Engineer: The target is TusB, a gammaproteobacterial sulfurtransferase complex subunit: MQLHILNSSASLSRCQSSISDTDSIILIEDAVVLSTSILQKVSASIAVFALNDDLARRGINPPDRIKALSFSEFVDLCADHTQCLSW

The starting antibody Fv is: VH: QVQLVQSGAEVKKPGASVKVSCKASGYKMRYYYIEWVRQAPRQGLEWMGEILQLFSKLRLNQKFKDRVTMTRDTSTSTVYMELSSLRSEDTAVYYCARLDNILGFLYWGQGTLVTVSS VL: DIVMTQTPLSLSVTPGQPASISCRSSQSVVLSDGLNLLYWYLHKPGQPPQLLIYEASNRLSGVPDRFSGSGSGTDFTLKISRVEAEDVGVYYCMQGLKKPLTFGGGTKVEIK

Modelled complex:
Amino acid sequence: MQLHILNSSASLSRCQSSISDTDSIILIEDAVVLSTSILQKVSASIAVFALNDDLARRGINPPDRIKALSFSEFVDLCADHTQCLSW
Amino acid sequence: QVQLVQSGAEVKKPGASVKVSCKASGYKMRYYYIEWVRQAPRQGLEWMGEILQLFSKLRLNQKFKDRVTMTRDTSTSTVYMELSSLRSEDTAVYYCARLDNILGFLYWGQGTLVTVSS
Amino acid sequence: DIVMTQTPLSLSVTPGQPASISCRSSQSVVLSDGLNLLYWYLHKPGQPPQLLIYEASNRLSGVPDRFSGSGSGTDFTLKISRVEAEDVGVYYCMQGLKKPLTFGGGTKVEIK
């Protein structure tokens, strides 16, 4: 059960073949622009999160299915996964 | 396998509270919102609110103001919805459901009938 | 809140005949990438609601192809090309774009 941390608009294409149905994704930094399209590109079983400060800084209102987290919640999310991978 | 199992039917008097449980099978459940929806006999489906189990993060329908609380017990993978100050119009079947990325409410609990009568 | 208005409130349909249900939203239910977050459910007494159509027009796997959804923006339609006895129940549209999530008032479909 892995957390995939995406930090750029290109991160999804780099990690997509490595994501299993048991994994989660968090969008941080520039990757939060993906929040408008990512739900059609990944399995419905994959939980998708985004860092709220990065969304707000870029004026992005994500779909409600994207779970917006504070930084402290992001830290707790990482601790809840067995491994975190940055892309 | 996603499965949602709810507590049994309840009969309450006006002014009482009811607490309905929803046990969610699967480790993925704590990363999703569990939604509460009710259906009164003469009314349609009504969204009450949601809880993200991992963080106990809530969003509640403003209609219920301060009457609804949602909690969770991560050790048993169970969420709770408590509705206080019950009125006869709160007589309904209460459902828990999981909100999926694209599919909306695909997985539902079996429903819990709450009857409020004097 | 986004208000969802369904018409008609009820249908009485001869078996094998078509049925059509309209759903209108008070605001656009289109996500920024063009997706219509509009869902159709069938609710039978004693059962939880069952998903039929997601994203306005996509049938859930296992839903018969006599069910079809169409529309965009604020105007949506569910069609049943040939109503069968198992299709009896109350049909609801739902918008999934903004909280609170809101349902239409329901359309009761009966066999005459």

Where does it sit?

Analyst: VH covers the target's helical E73, L77 and D80, while CDR-H3 and VL surround the loop carrying P63, D64 and R65. Numbering is sequential along each chain, and residues without VH or VL are the target's. All structures and binding effects here are computed and would need checking by experiment.

Engineer: Does VH K28S reduce binding?

Analyst: Yes, predicted binding falls, so the parent stays. The CDR-H1 lysine rests against T22. Serine may be too short to do so, but its placement is uncertain.

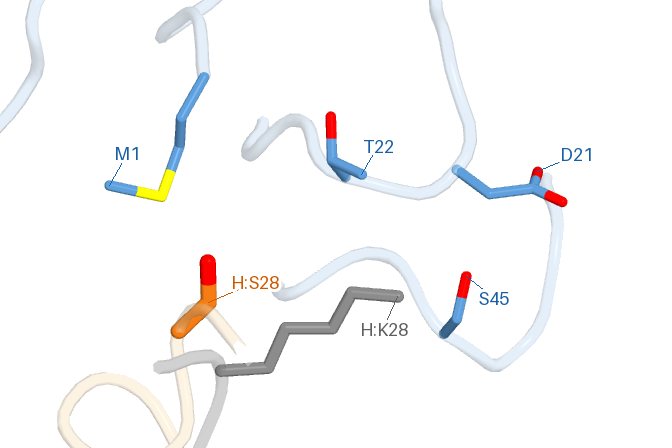
VH K28S near M1 and T22, with the old side chain gray, the new one orange and target residues blue. These views use one predicted model apiece and draw its polar contacts as dashes; the discussion ignores those that don't recur across predictions.

Engineer: VH F55R+N101S would impair recognition. True?

Analyst: True, predicted recognition suffers badly, and both are dropped. VH F55 covers L69, E73 and L77, while VH N101 touches L39 and A44 and hydrogen-bonds to I46 and R65. The mutant has no reliable structure, and either mutation could be responsible.

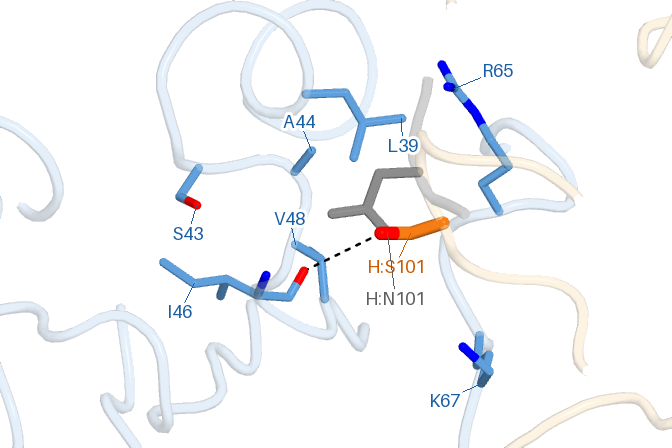
VH N101S beside L39, A44, I46 and R65.

Engineer: Is VH L54R a gain-of-affinity mutation?

Analyst: Yes, predicted affinity improves. In CDR-H2, leucine only grazes L77 and D80, whereas arginine forms a salt bridge with D80. Its reach and positive charge probably explain the gain. This becomes the parent.

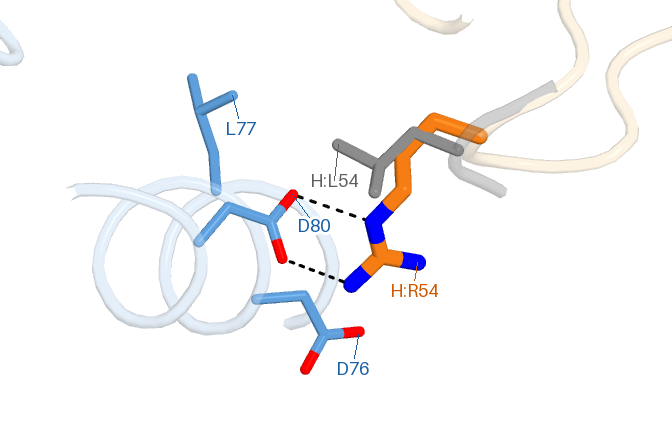
VH L54R beside D76, L77 and D80.

Engineer: Does VH L52A + VL L35S reduce binding?

Analyst: Yes, a steep fall is predicted, so the parent stands. VH L52 lies against K67 and VL L35 against Q40. Shortening both plausibly removes that packing, though the mutant's contacts are uncertain.

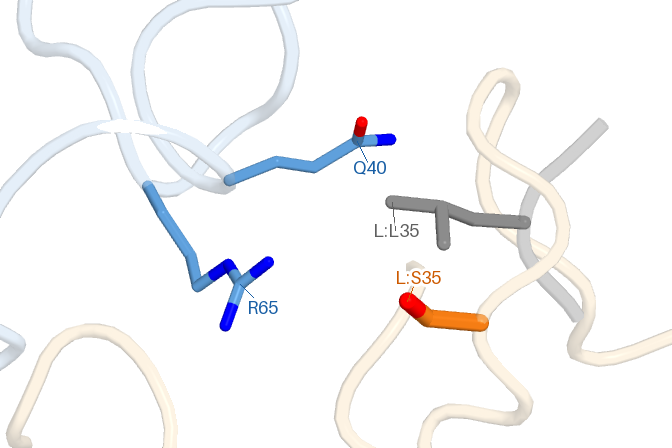
VL L35S near Q40 and R65.

Engineer: VL S32G would impair recognition. True?

Analyst: Not true; modelled recognition stays about steady. The CDR-L1 serine only brushes T36 and glycine makes no lasting contact, so this side chain seems to contribute little. The parent is unchanged.

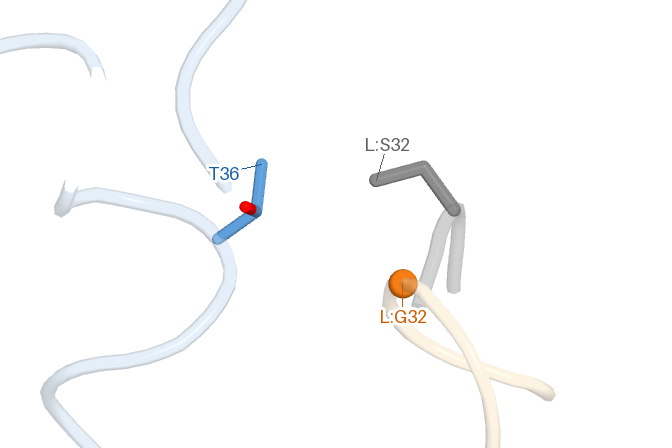
VL S32G near T36.

Engineer: Does VH Y27H + VL S32F gain affinity?

Analyst: No, computed affinity is essentially unchanged. Histidine keeps the tyrosine's T22 contact but loses M1, while phenylalanine sits more fully against T36. These changes may cancel or simply matter little. Neither is kept.

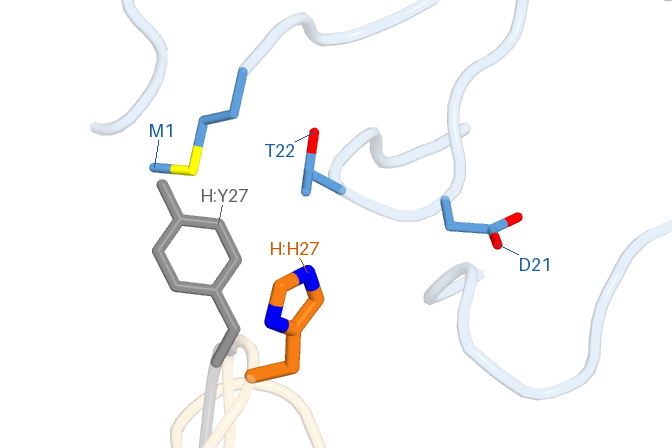
VH Y27H beside M1 and T22.

Engineer: Does VH Y31M + VL D33N reduce binding?

Analyst: Yes, predicted binding weakens, and the parent stays. Methionine retains packing with F49, L77 and D80 but loses the tyrosine's H81 contact and hydrogen bond to D80. VH Y27 and VH K28 also lose contacts. VL N33 hydrogen-bonds to Q40 and the T36 backbone, which aspartate hardly reaches, but apparently cannot compensate.

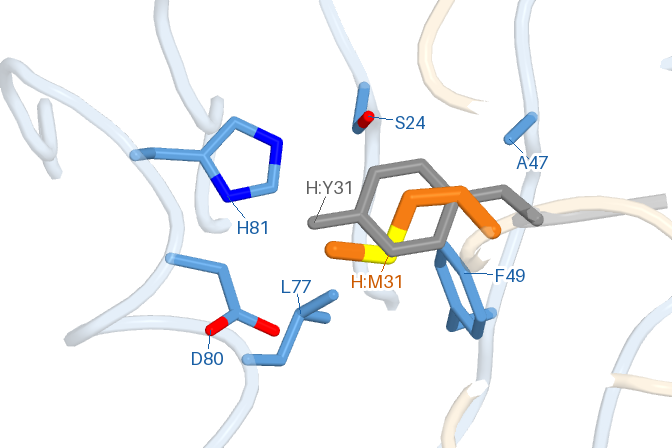
VH Y31M among F49, L77, D80 and H81.

Engineer: VH D100Y would impair recognition. True?

Analyst: True, recognition is predicted to suffer, so aspartate stays. This CDR-H3 position trades a faint R65 contact for faint ones with A44 and S45, and VH Y27 leaves T22. The ring seems to add bulk without useful packing.

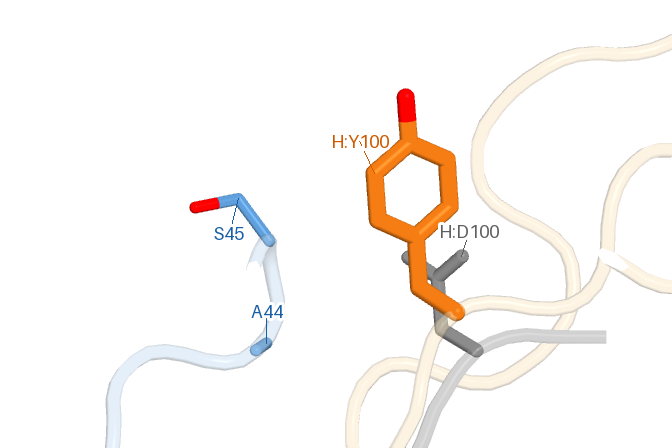
VH D100Y near A44 and S45.

Engineer: Is VH K28N + VL L37Y a gain-of-affinity pair?

Analyst: Yes, modelled affinity improves, and both join the parent. Asparagine gives up lysine's packing against M1 and T22, keeps the hydrogen bond to the D23 backbone and adds one to that of T22. Tyrosine, like leucine, lies against R65, where an aromatic ring may suit the flat, charged group. Either could supply the gain.

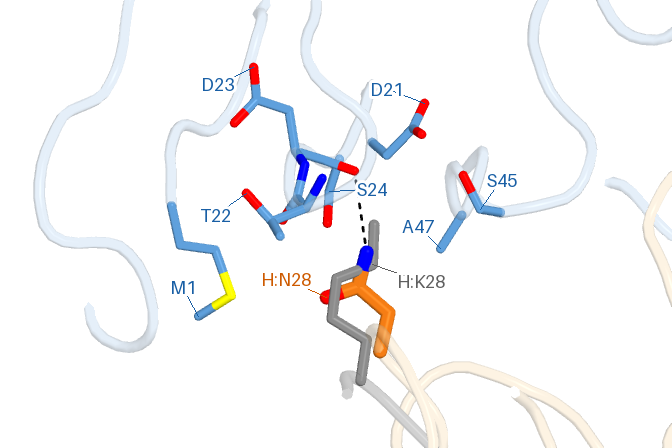
VH K28N beside M1, T22 and D23.

Engineer: Does VH N101Y + VL L35K reduce binding?

Analyst: Yes, computed binding drops, and neither is kept. Tyrosine touches L39 and R65 but loses the hydrogen bonds to I46 and R65. Lysine scarcely meets Q40, where leucine packs, and VH L99 and VH I102 lose contacts too. The ring may be too large for this part of CDR-H3, though its effect is not isolated.

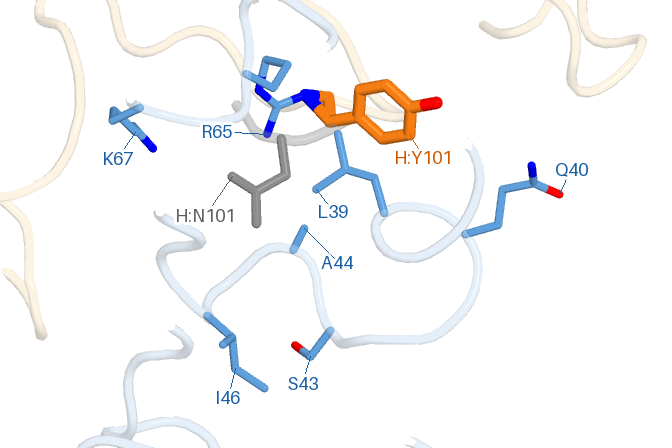
VH N101Y among L39, I46 and R65.

Engineer: VL L31D would impair recognition. True?

Analyst: Not true; predicted recognition improves, making this the parent. Aspartate preserves leucine's P63 contact and adds a hydrogen bond to the D64 backbone. Nearby, VL S32 bonds to the N61 backbone and VL D33 reaches P63. This closer fit to the loop probably outweighs VH contacts lost at A47 and R65.

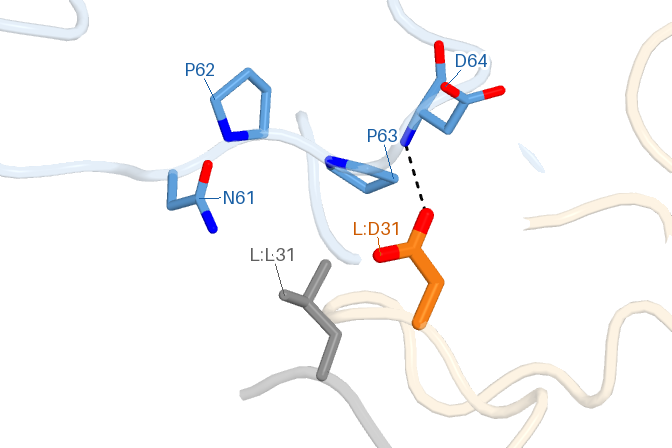
VL L31D beside N61, P63 and D64.

Engineer: Does VH R54N + VL D31Q gain affinity?

Analyst: No, predicted affinity falls sharply, so the parent stands. Glutamine keeps aspartate's contacts with P63 and D64, but asparagine replaces the D80 salt bridge and packing with a hydrogen bond. That suggests the lost arginine matters, although the glutamine may also cost something.

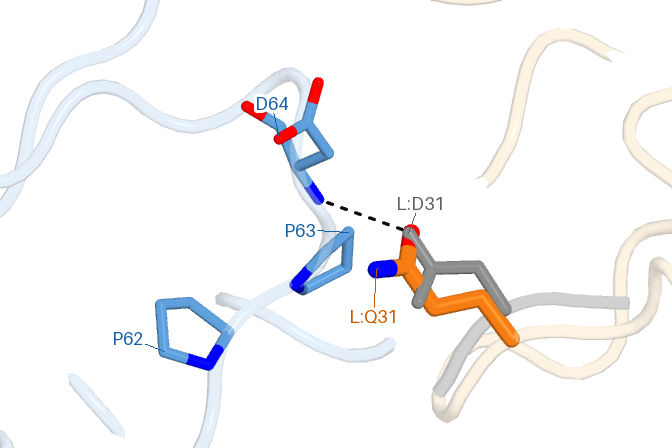
VL D31Q beside P63 and D64.

Engineer: Does VL Y37F+G96S reduce binding?

Analyst: Yes, weaker binding is expected, and both are dropped. Phenylalanine still lies against R65, and CDR-L3 serine hydrogen-bonds to it as glycine's backbone does. The cost may be indirect: VL D31 and VL S32 lose their hold on N61, P63 and D64.

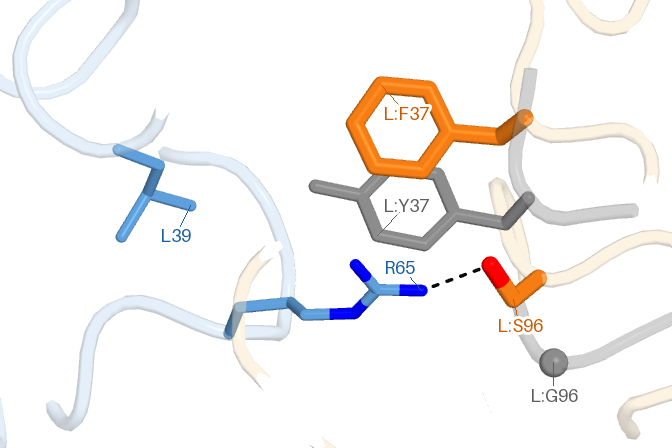
VL Y37F+G96S near L39 and R65.

Engineer: VH R30N+Y32H would impair recognition. True?

Analyst: Not true; modelled recognition improves, and this becomes the parent. Asparagine gives up arginine's D80 contact, while histidine keeps tyrosine's hydrogen bond to the S45 backbone with less packing. The contacts do not explain the gain.

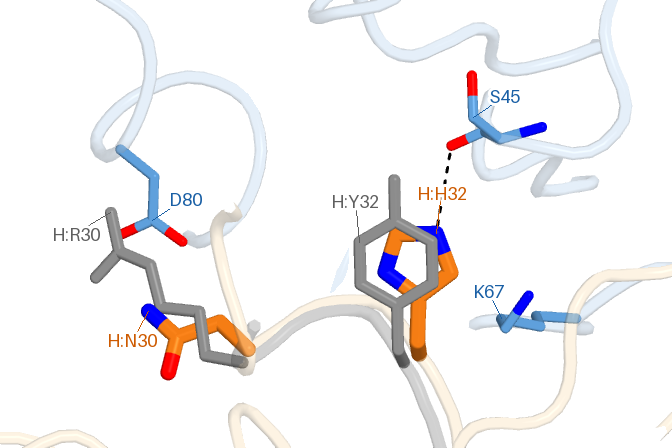
VH R30N+Y32H near S45 and D80.

Engineer: Is VH F55M+L99D a gain-of-affinity pair?

Analyst: No, a large loss is predicted, so neither is kept. Aspartate turns leucine's R65 packing into a salt bridge, but methionine holds only L69, losing E73 and L77. VH Y31 and VH N101 also shed contacts. The new charge pair apparently cannot repay the lost packing.

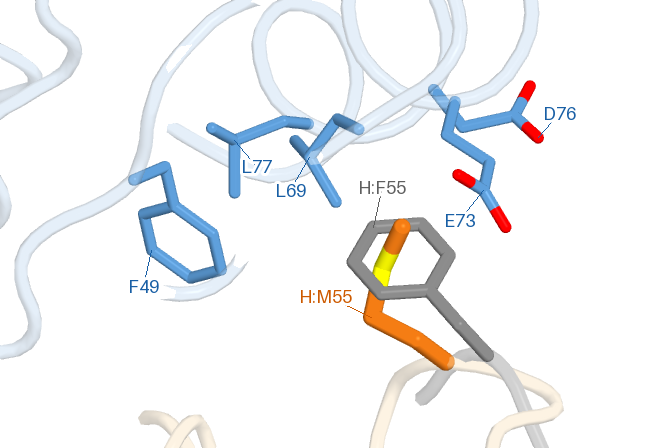
VH F55M beside L69, E73 and L77.

Engineer: Which design ranks best overall?

Analyst: The one carrying VH K28N+R30N+Y32H+L54R and VL L31D+L37Y. It has a confidently modelled interface and is predicted to bind far better than the start: VH: QVQLVQSGAEVKKPGASVKVSCKASGYNMNYHYIEWVRQAPRQGLEWMGEILQRFSKLRLNQKFKDRVTMTRDTSTSTVYMELSSLRSEDTAVYYCARLDNILGFLYWGQGTLVTVSS VL: DIVMTQTPLSLSVTPGQPASISCRSSQSVVDSDGLNYLYWYLHKPGQPPQLLIYEASNRLSGVPDRFSGSGSGTDFTLKISRVEAEDVGVYYCMQGLKKPLTFGGGTKVEIK

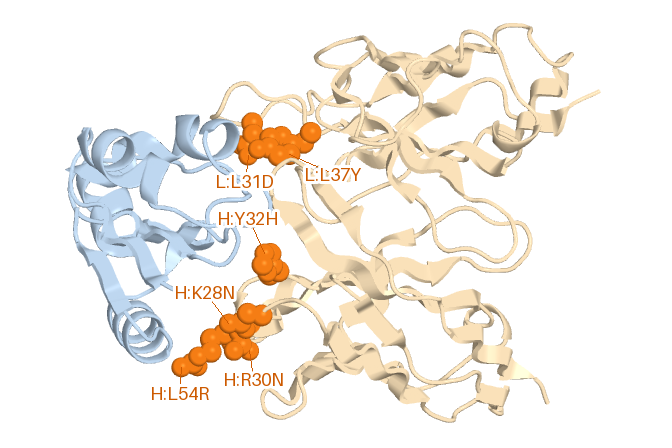
The final complex, with the target pale blue, the binder pale orange and mutated side chains as orange spheres.

Engineer: What does this target want from a binder?

Analyst: At the helix, the predictions favor aromatic VH Y31 and VH F55 over L77, with positive VH R54 and VH K57 facing D80 and E73. At the loops, they favor compact polar side chains that bond to backbone: VH N28, VH N101 and VL D31. Around R65, the best model has VH L99, VL Y37 and VL Y39, while VH R59 and VL K99 pair with D64.

They argue against serine at VH 28 and tyrosine at VH 100. On evidence from paired mutations only, they also disfavor removing the rings at VH 31 or VH 55, neutralizing VH R54, replacing VH N101 and shortening VH L52 and VL L35.